# A nanobody interface on an Aspergillus C-type lectin domain

The surface covered by this nanobody, on a C-type lectin domain-containing protein from Aspergillus, consisted of several strands and their flanking loops. It presented tyrosine rings, a proline, small polar side chains and exposed backbone groups. All structures and outcomes described here came from computational prediction, and binding was never measured.

Target sequence: MLFAIASLLTTALAAQGALAASTTSTLGTQHCHSADQYGKYKDVKARVQQFGASMACYKKGGIISSGDSPISWYVTGANDKPGYNYGISWIDGCEGEPQNSSTPVDGATCEDLLIGNWKNCNNNGAGGWIDAGCVRYTFYPSV

Starting nanobody: QVQLVESGGGLVQPGRSLRLSCAASGYDFSNFIHAWYRQAPGKQRELVASINGRGGANYADSVKGRFTISRDNGKNTVYLQMNSLKPEDTAVYYCNVGGTSYWGQGTQVTVSS

Predicted structure:
Amino acid sequence: MLFAIASLLTTALAAQGALAASTTSTLGTQHCHSADQYGKYKDVKARVQQFGASMACYKKGGIISSGDSPISWYVTGANDKPGYNYGISWIDGCEGEPQNSSTPVDGATCEDLLIGNWKNCNNNGAGGWIDAGCVRYTFYPSV
Amino acid sequence: QVQLVESGGGLVQPGRSLRLSCAASGYDFSNFIHAWYRQAPGKQRELVASINGRGGANYADSVKGRFTISRDNGKNTVYLQMNSLKPEDTAVYYCNVGGTSYWGQGTQVTVSS
């Protein structure tokens, strides 16, 4: 009689197993913007990178699928100061199951990918993009 | 869903002007940088101009002083004013949502006598 309750818990675990659509994806190659693509700007500071990446990843990030609006987080330079953009978007036309943008691949976080778009590009801080499955992670400065 | 629709292309004589429009929908337009790219036959797609959400603009050297990018956040539209057109500006012009894989279908610009 008490064993029927255990079957319902198994059903609930199966629903969480369906959320394993957040399973790790294949990491694409690093792409880097051209150094002059965004004009003149100040290179970003490490603490700004961590703040901006975290906001994109956790305030806006989460489960993403085909047809979802692109995510952008802008860390402002006040007045004439440059700004920094952190983007997460579904790749147009990509066929795939929903992904958890916060856990893109084994061994790297959402923040690692966003910050890596700056760190791994030798282009005066112009940034770049990298794909994990159907999700594109982008960093770029703006004036 | 994201949509970008370019318009305003055509055939014009050298020295004349055109204004391209990119009508956008399906996302929070004001939060994105937007760009115009162009592609001539047999060439790679190249950046022409970009504009951030605050109106800050950047231009390729080949178009500086002749082209002006602008945006109207109330109409979700990006513009490219192209003055003093040259035969070398002949291309398909595409708008792009910056940092994404979303592109319009393009509009043809042909500068020829």

Residues were numbered sequentially along each chain, without an antibody numbering scheme. All mutations were in the binder, and each variant was compared with the baseline, the best design up to that point.

## CDR3 and CDR1 beside the target's strands

G99V, in CDR3, was predicted to be strongly deleterious. Binder Gly99 had hydrogen-bonded through its backbone to target Thr138, whereas the valine variant could not be placed reliably on the target. A branched side chain may have been hard to accommodate where the main chain approached so closely.

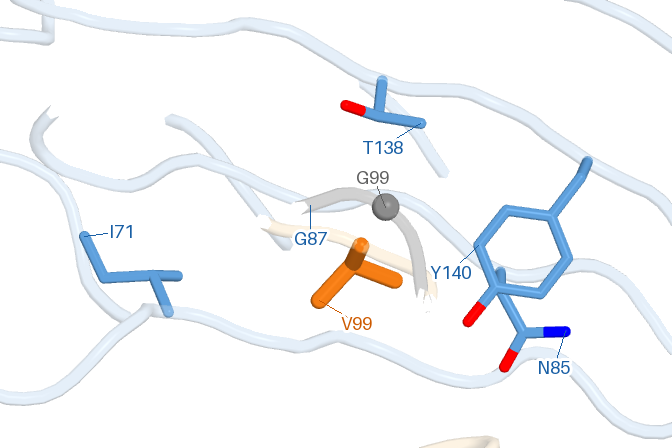
The G99V site near target Ile71, Thr138 and Tyr140, with the old side chain in gray, the new one in orange and target residues in blue. Only one of the repeated predictions is pictured each time, with dashes for its possible hydrogen bonds; a bond that most other predictions lack is treated as absent in the text.

Combining Y27W in CDR1 with T100I in CDR3 was also predicted to be strongly deleterious. Both original residues had rested against target Pro70, and binder Thr100 also met target Ser89. The variant yielded no dependable binding mode. Larger side chains may have crowded the proline, but neither mutation could be blamed individually.

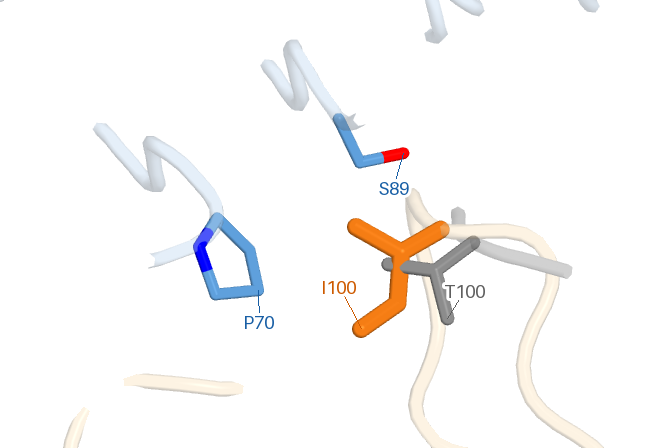
T100I beside target Pro70 and Ser89.

## CDR2 and CDR1 at the target's loops

The CDR2 mutation S50N was predicted to be beneficial. Binder Ser50 had only grazed target Gln37, while asparagine formed a hydrogen bond to that residue's backbone. The longer amide side chain apparently spanned a gap that serine could not, and it entered the baseline.

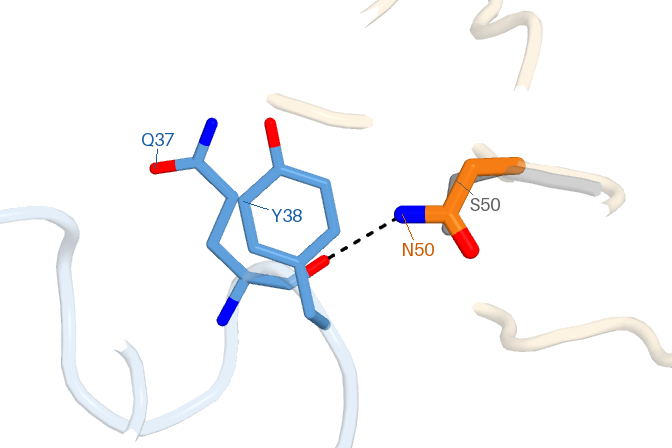
S50N with target Gln37 and Tyr38.

For F32W, in CDR1, the predicted effect was deleterious. Binder Phe32 had lain across target Pro70, Ile71 and Ser72. Tryptophan kept these contacts and extended to target Gly87, so lost packing was not the explanation. The larger ring may simply have fitted the site less comfortably.

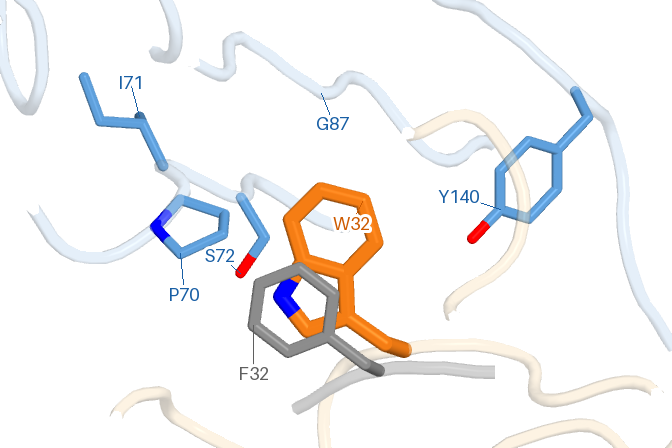
F32W among target Pro70, Ile71, Ser72 and Gly87.

N52S, in CDR2, was predicted to be beneficial and was carried forward alongside S50N. Asparagine and serine each hydrogen-bonded to the backbone of Val143, the last residue of the target chain. The contacts therefore did not explain the gain, although a compact hydroxyl might have made this bond with less crowding.

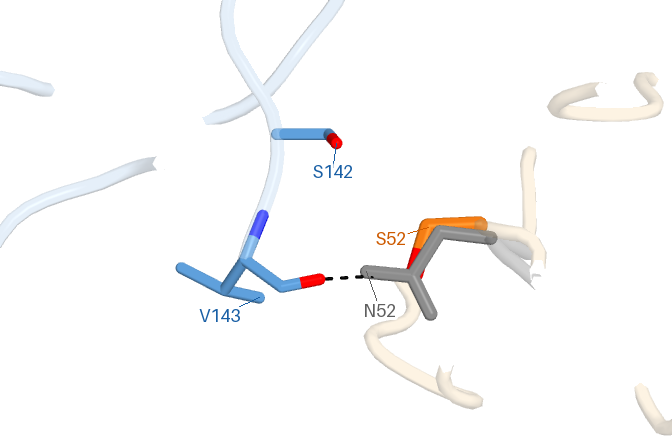
N52S next to target Ser142 and Val143.

The prediction for G26L, in CDR1, was strongly deleterious. The backbone hydrogen bond from binder Gly26 to target Ser69 disappeared, and leucine only brushed target Ser69 and Pro70. Binder Tyr27 took up a backbone bond to that serine but lost its packing on the proline. Binder Thr100 gained contact with the proline, and binder Asn58 bonded to the backbone of target Gln37. These changes suggested that leucine's bulk had displaced CDR1.

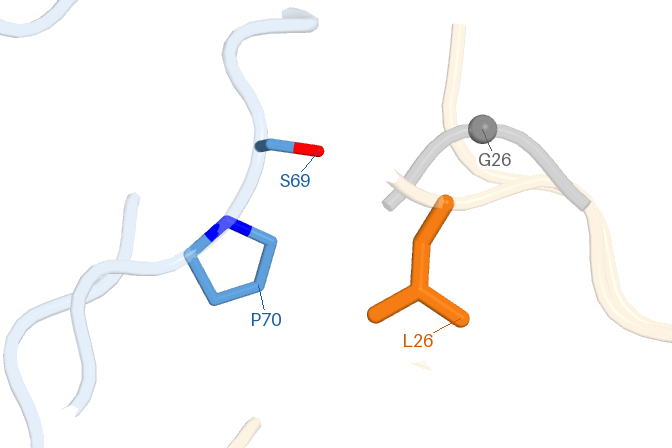
G26L beside target Ser69 and Pro70.

## Around target Tyr140

G99Q, in CDR3, was predicted to be strongly deleterious. Glutamine retained the glycine's backbone bond to target Thr138, added hydrogen bonds to target Ser72 and Tyr140, and packed against target Gly87, Thr138 and Tyr140. This richer network did not account for the result. Taken with G99V, it suggested that the loop needed glycine's small size or conformational freedom.

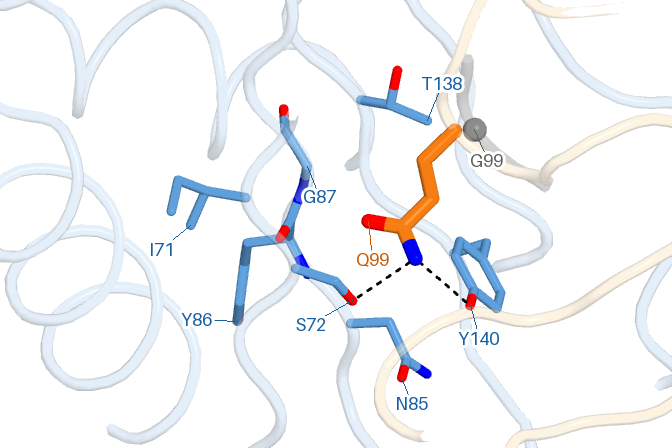
G99Q surrounded by target Ser72, Gly87, Thr138 and Tyr140.

The CDR3 pair G98L and Y102F was predicted to have a strongly deleterious effect. Binder Gly98 had lain just within reach of target Tyr140, while binder Tyr102 had packed against target Pro70 and Asp92 and hydrogen-bonded to the backbone of target Trp90. No convincing complex was obtained. Added bulk at position 98 and removal of the hydroxyl at 102 were both plausible causes.

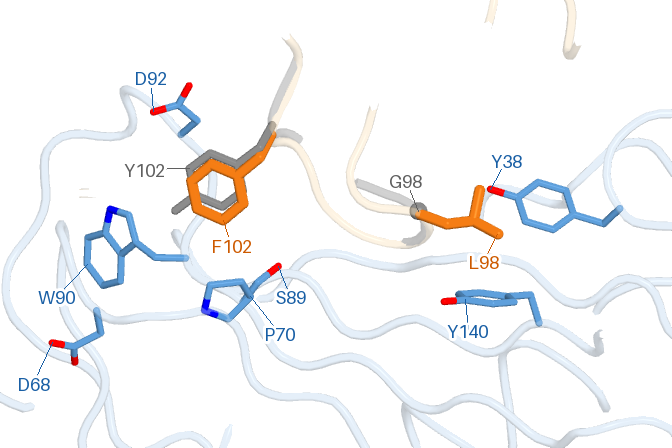
Y102F and G98L, with target Pro70, Trp90, Asp92 and Tyr140.

A strongly deleterious outcome was predicted for I33W, in CDR1. Binder Ile33 had packed against target Tyr38 and Tyr140. Tryptophan touched both and reached target Ser142 and Val143, while binder Thr100 gained contact with target Pro70. An aliphatic side chain can sit snugly against tyrosine rings, and the broad, rigid indole was probably too large for the space.

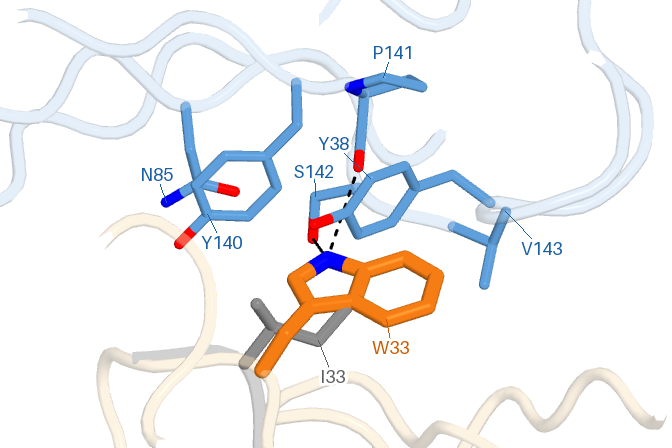
I33W with target Tyr38, Tyr140, Ser142 and Val143.

## CDR2 along the edge of the site

S52A was predicted to be strongly deleterious. Binder Ser52 had hydrogen-bonded to the backbone of target Val143, but alanine made only marginal contact with target Ser142 and Val143. New bonds from binder Asn58 to the backbone of target Asp36 and Gln37 did not compensate. Since alanine is serine without its hydroxyl, the result pointed to a role for that polar group.

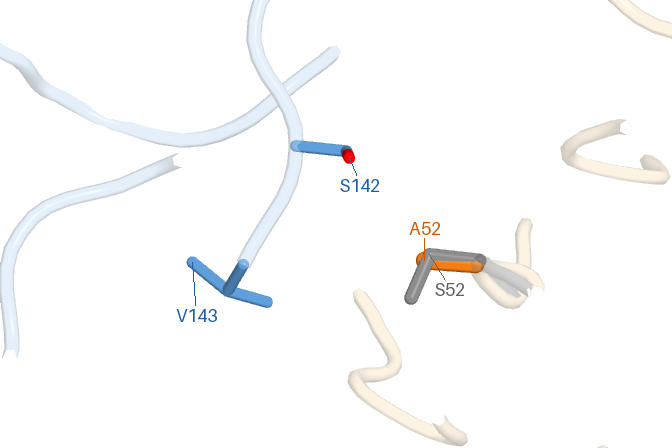
S52A next to target Ser142 and Val143.

Further along CDR2, N58A was likewise predicted to be strongly deleterious. In the baseline, binder Asn58 packed against target Tyr38 and hydrogen-bonded to its backbone. Alanine maintained no consistent contact with the target, presumably because it lacked both the reach and the amide needed to engage this loop.

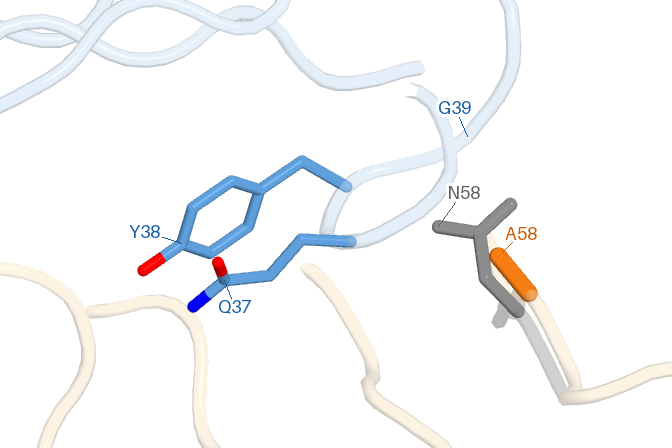
N58A facing target Gln37, Tyr38 and Gly39.

Together, N31G in CDR1 and R54I in CDR2 were predicted to be deleterious. Glycine preserved the backbone bond from binder position 31 to target Ser72, and binder Gly98 gained a backbone bond to target Tyr140. However, binder Arg54 had packed against target Tyr74, whereas isoleucine merely skimmed that ring and target Val143. Loss of arginine's reach was a possible cause, as was greater flexibility in CDR1.

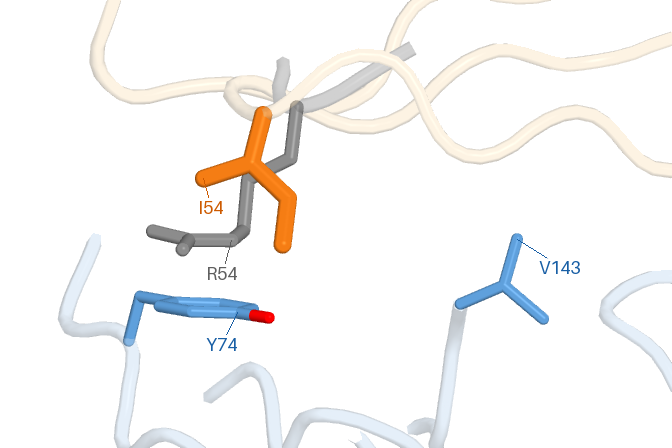
R54I near target Tyr74 and Val143.

## The CDR1 face and neighbouring loops

Y27N, in CDR1, was predicted to be strongly deleterious. Binder Tyr27 had packed against target Pro70, and with asparagine the position of the nanobody became uncertain. Aromatic rings pair well with proline, and a short polar amide probably could not replace that surface.

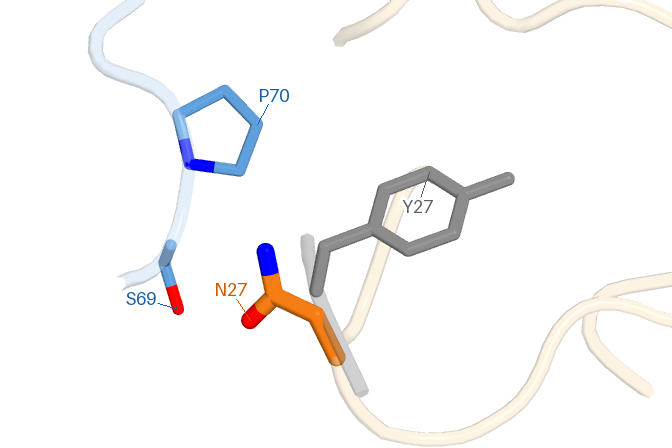
Y27N beside target Ser69 and Pro70.

With F32E in CDR1 and Y102D in CDR3, the prediction was again strongly deleterious. Binder Phe32 had covered target Pro70, Ile71 and Ser72, and binder Tyr102 had engaged target Pro70, Trp90 and Asp92. The variant had no trustworthy docked arrangement. Both mutations replaced rings with acids near target Asp68 and Asp92, so lost packing and charge repulsion could each have contributed.

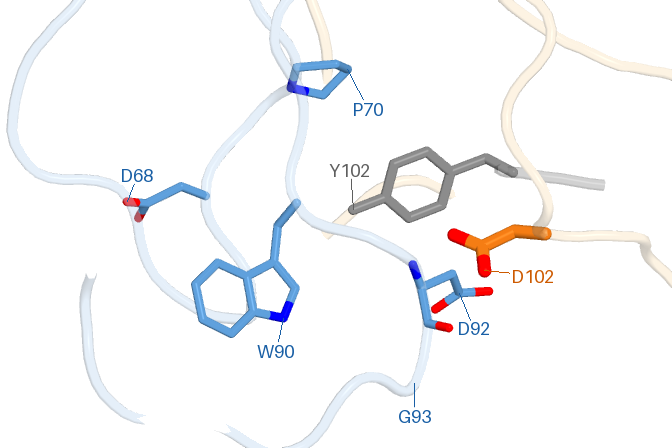
Y102D near target Asp68, Pro70, Trp90 and Asp92, with the variant laid onto the earlier design's pose.

The CDR1 pair G26S and I33L was predicted to be beneficial, and both mutations joined the baseline. Binder Ser26 gave up the glycine's backbone bond to target Ser69 and made only slight contact, while binder Leu33 packed against target Tyr38 and Tyr140 as isoleucine had. Binder Gln1 gained contact with target Gly67, and binder Tyr102 lost its packing on target Pro70. A better leucine fit or the new N-terminal contact may have helped, but neither mutation was tested alone.

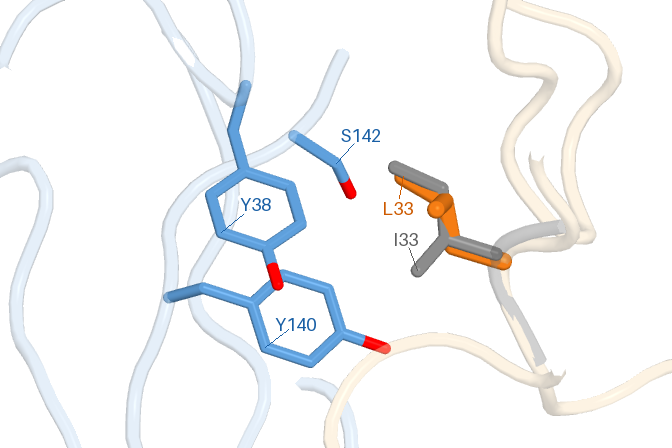
I33L with target Tyr38, Tyr140 and Ser142.

S52Q, in CDR2, was predicted to be deleterious. In the updated baseline, binder Ser52 lay only loosely against target Ser142 and Val143. Glutamine packed against target Ser142 and hydrogen-bonded to it and to the backbone of target Pro141. The added contacts left the result unexplained, though it agreed with the earlier preference for serine over a larger amide.

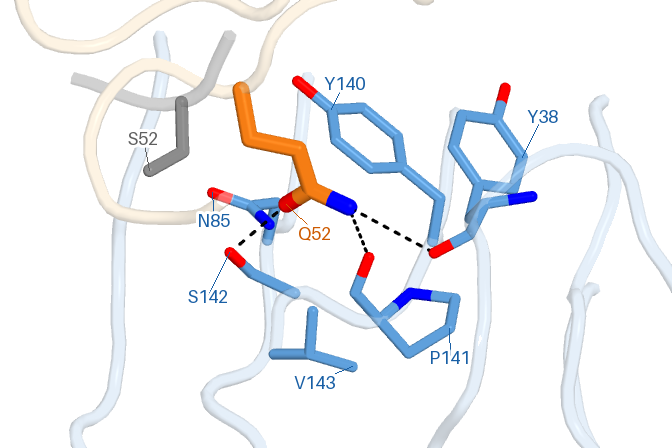
S52Q with target Pro141, Ser142 and Val143.

Pairing Y27S in CDR1 with Y102H in CDR3 was predicted to be strongly deleterious. Binder Tyr27 had rested on target Pro70, and binder Tyr102 had bonded to the backbone of target Trp90 and packed against target Asp92. No reliable complex emerged. By analogy with Y27N, losing the ring at position 27 might have sufficed, which left the effect of histidine unresolved.

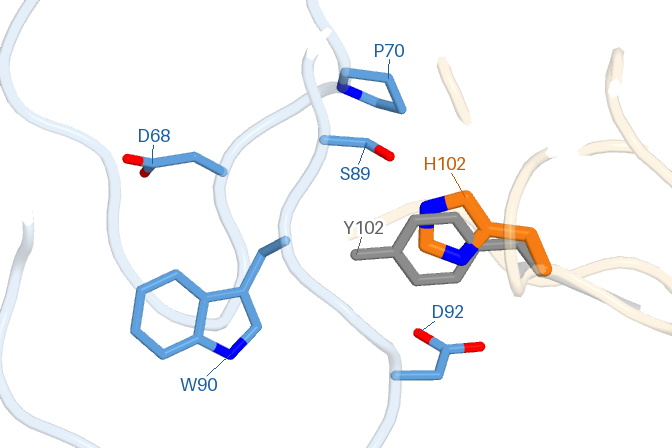
Y102H near target Pro70, Trp90 and Asp92.

In CDR1, F32T was predicted to be strongly deleterious. Where phenylalanine had spanned target Pro70, Ile71 and Ser72, threonine scarcely reached the serine. Binder Thr100 and Tyr102 gained contact with the proline, and binder Gly98 formed a backbone bond to target Tyr140, without offsetting the loss. Read with F32W, this suggested a site best filled by a ring of phenylalanine's size.

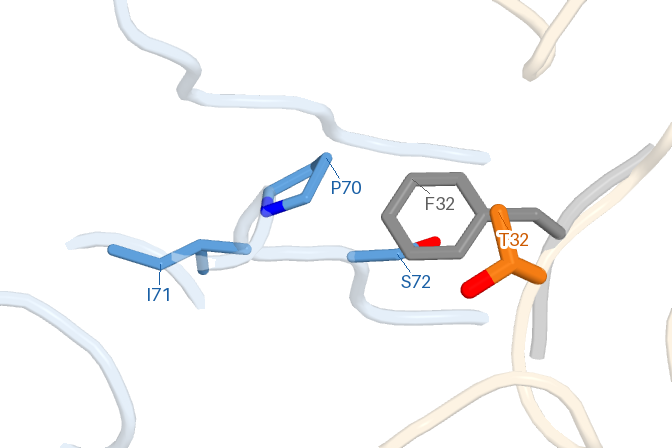
F32T beside target Pro70, Ile71 and Ser72.

## The interface as a whole

The best design carried G26S, I33L, S50N and N52S. It was predicted to be a large improvement on the starting nanobody, and its interface was modelled with confidence.

Final nanobody: QVQLVESGGGLVQPGRSLRLSCAASSYDFSNFLHAWYRQAPGKQRELVANISGRGGANYADSVKGRFTISRDNGKNTVYLQMNSLKPEDTAVYYCNVGGTSYWGQGTQVTVSS

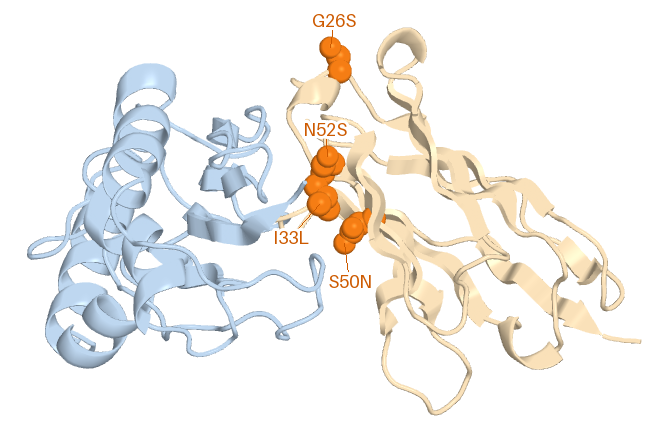
The final complex, with the target in pale blue, the binder in pale orange and side chains that differ from the start as orange spheres.

The predictions favored aromatic cover for target Pro70, supplied by binder Tyr27 and Phe32 with support from Val2. They also favored a medium-sized aliphatic residue at binder position 33, against target Tyr38 and Tyr140. Binder Arg54 packed on target Tyr74 and binder Tyr102 engaged target Trp90 and Asp92, although both were only changed in paired mutations.

At the margins, the preference was for short polar side chains facing target backbone. Binder Asn50 bonded to target Gln37, a residue also held by binder framework Tyr37 and Leu47. Serine at binder position 52, asparagine at 58 and glycine at 99 each outperformed the alternatives tried, even though none was a prominent contact in the final model.

The predictions argued against small or polar replacements for the rings at binder positions 27 and 32, tryptophan at 32 or 33, leucine at 26, alanine at 52 or 58, and added bulk at 99. Extra contacts often accompanied poorer outcomes, so the modelled surface appeared to favor side chains that matched the available space over those that simply touched more of it.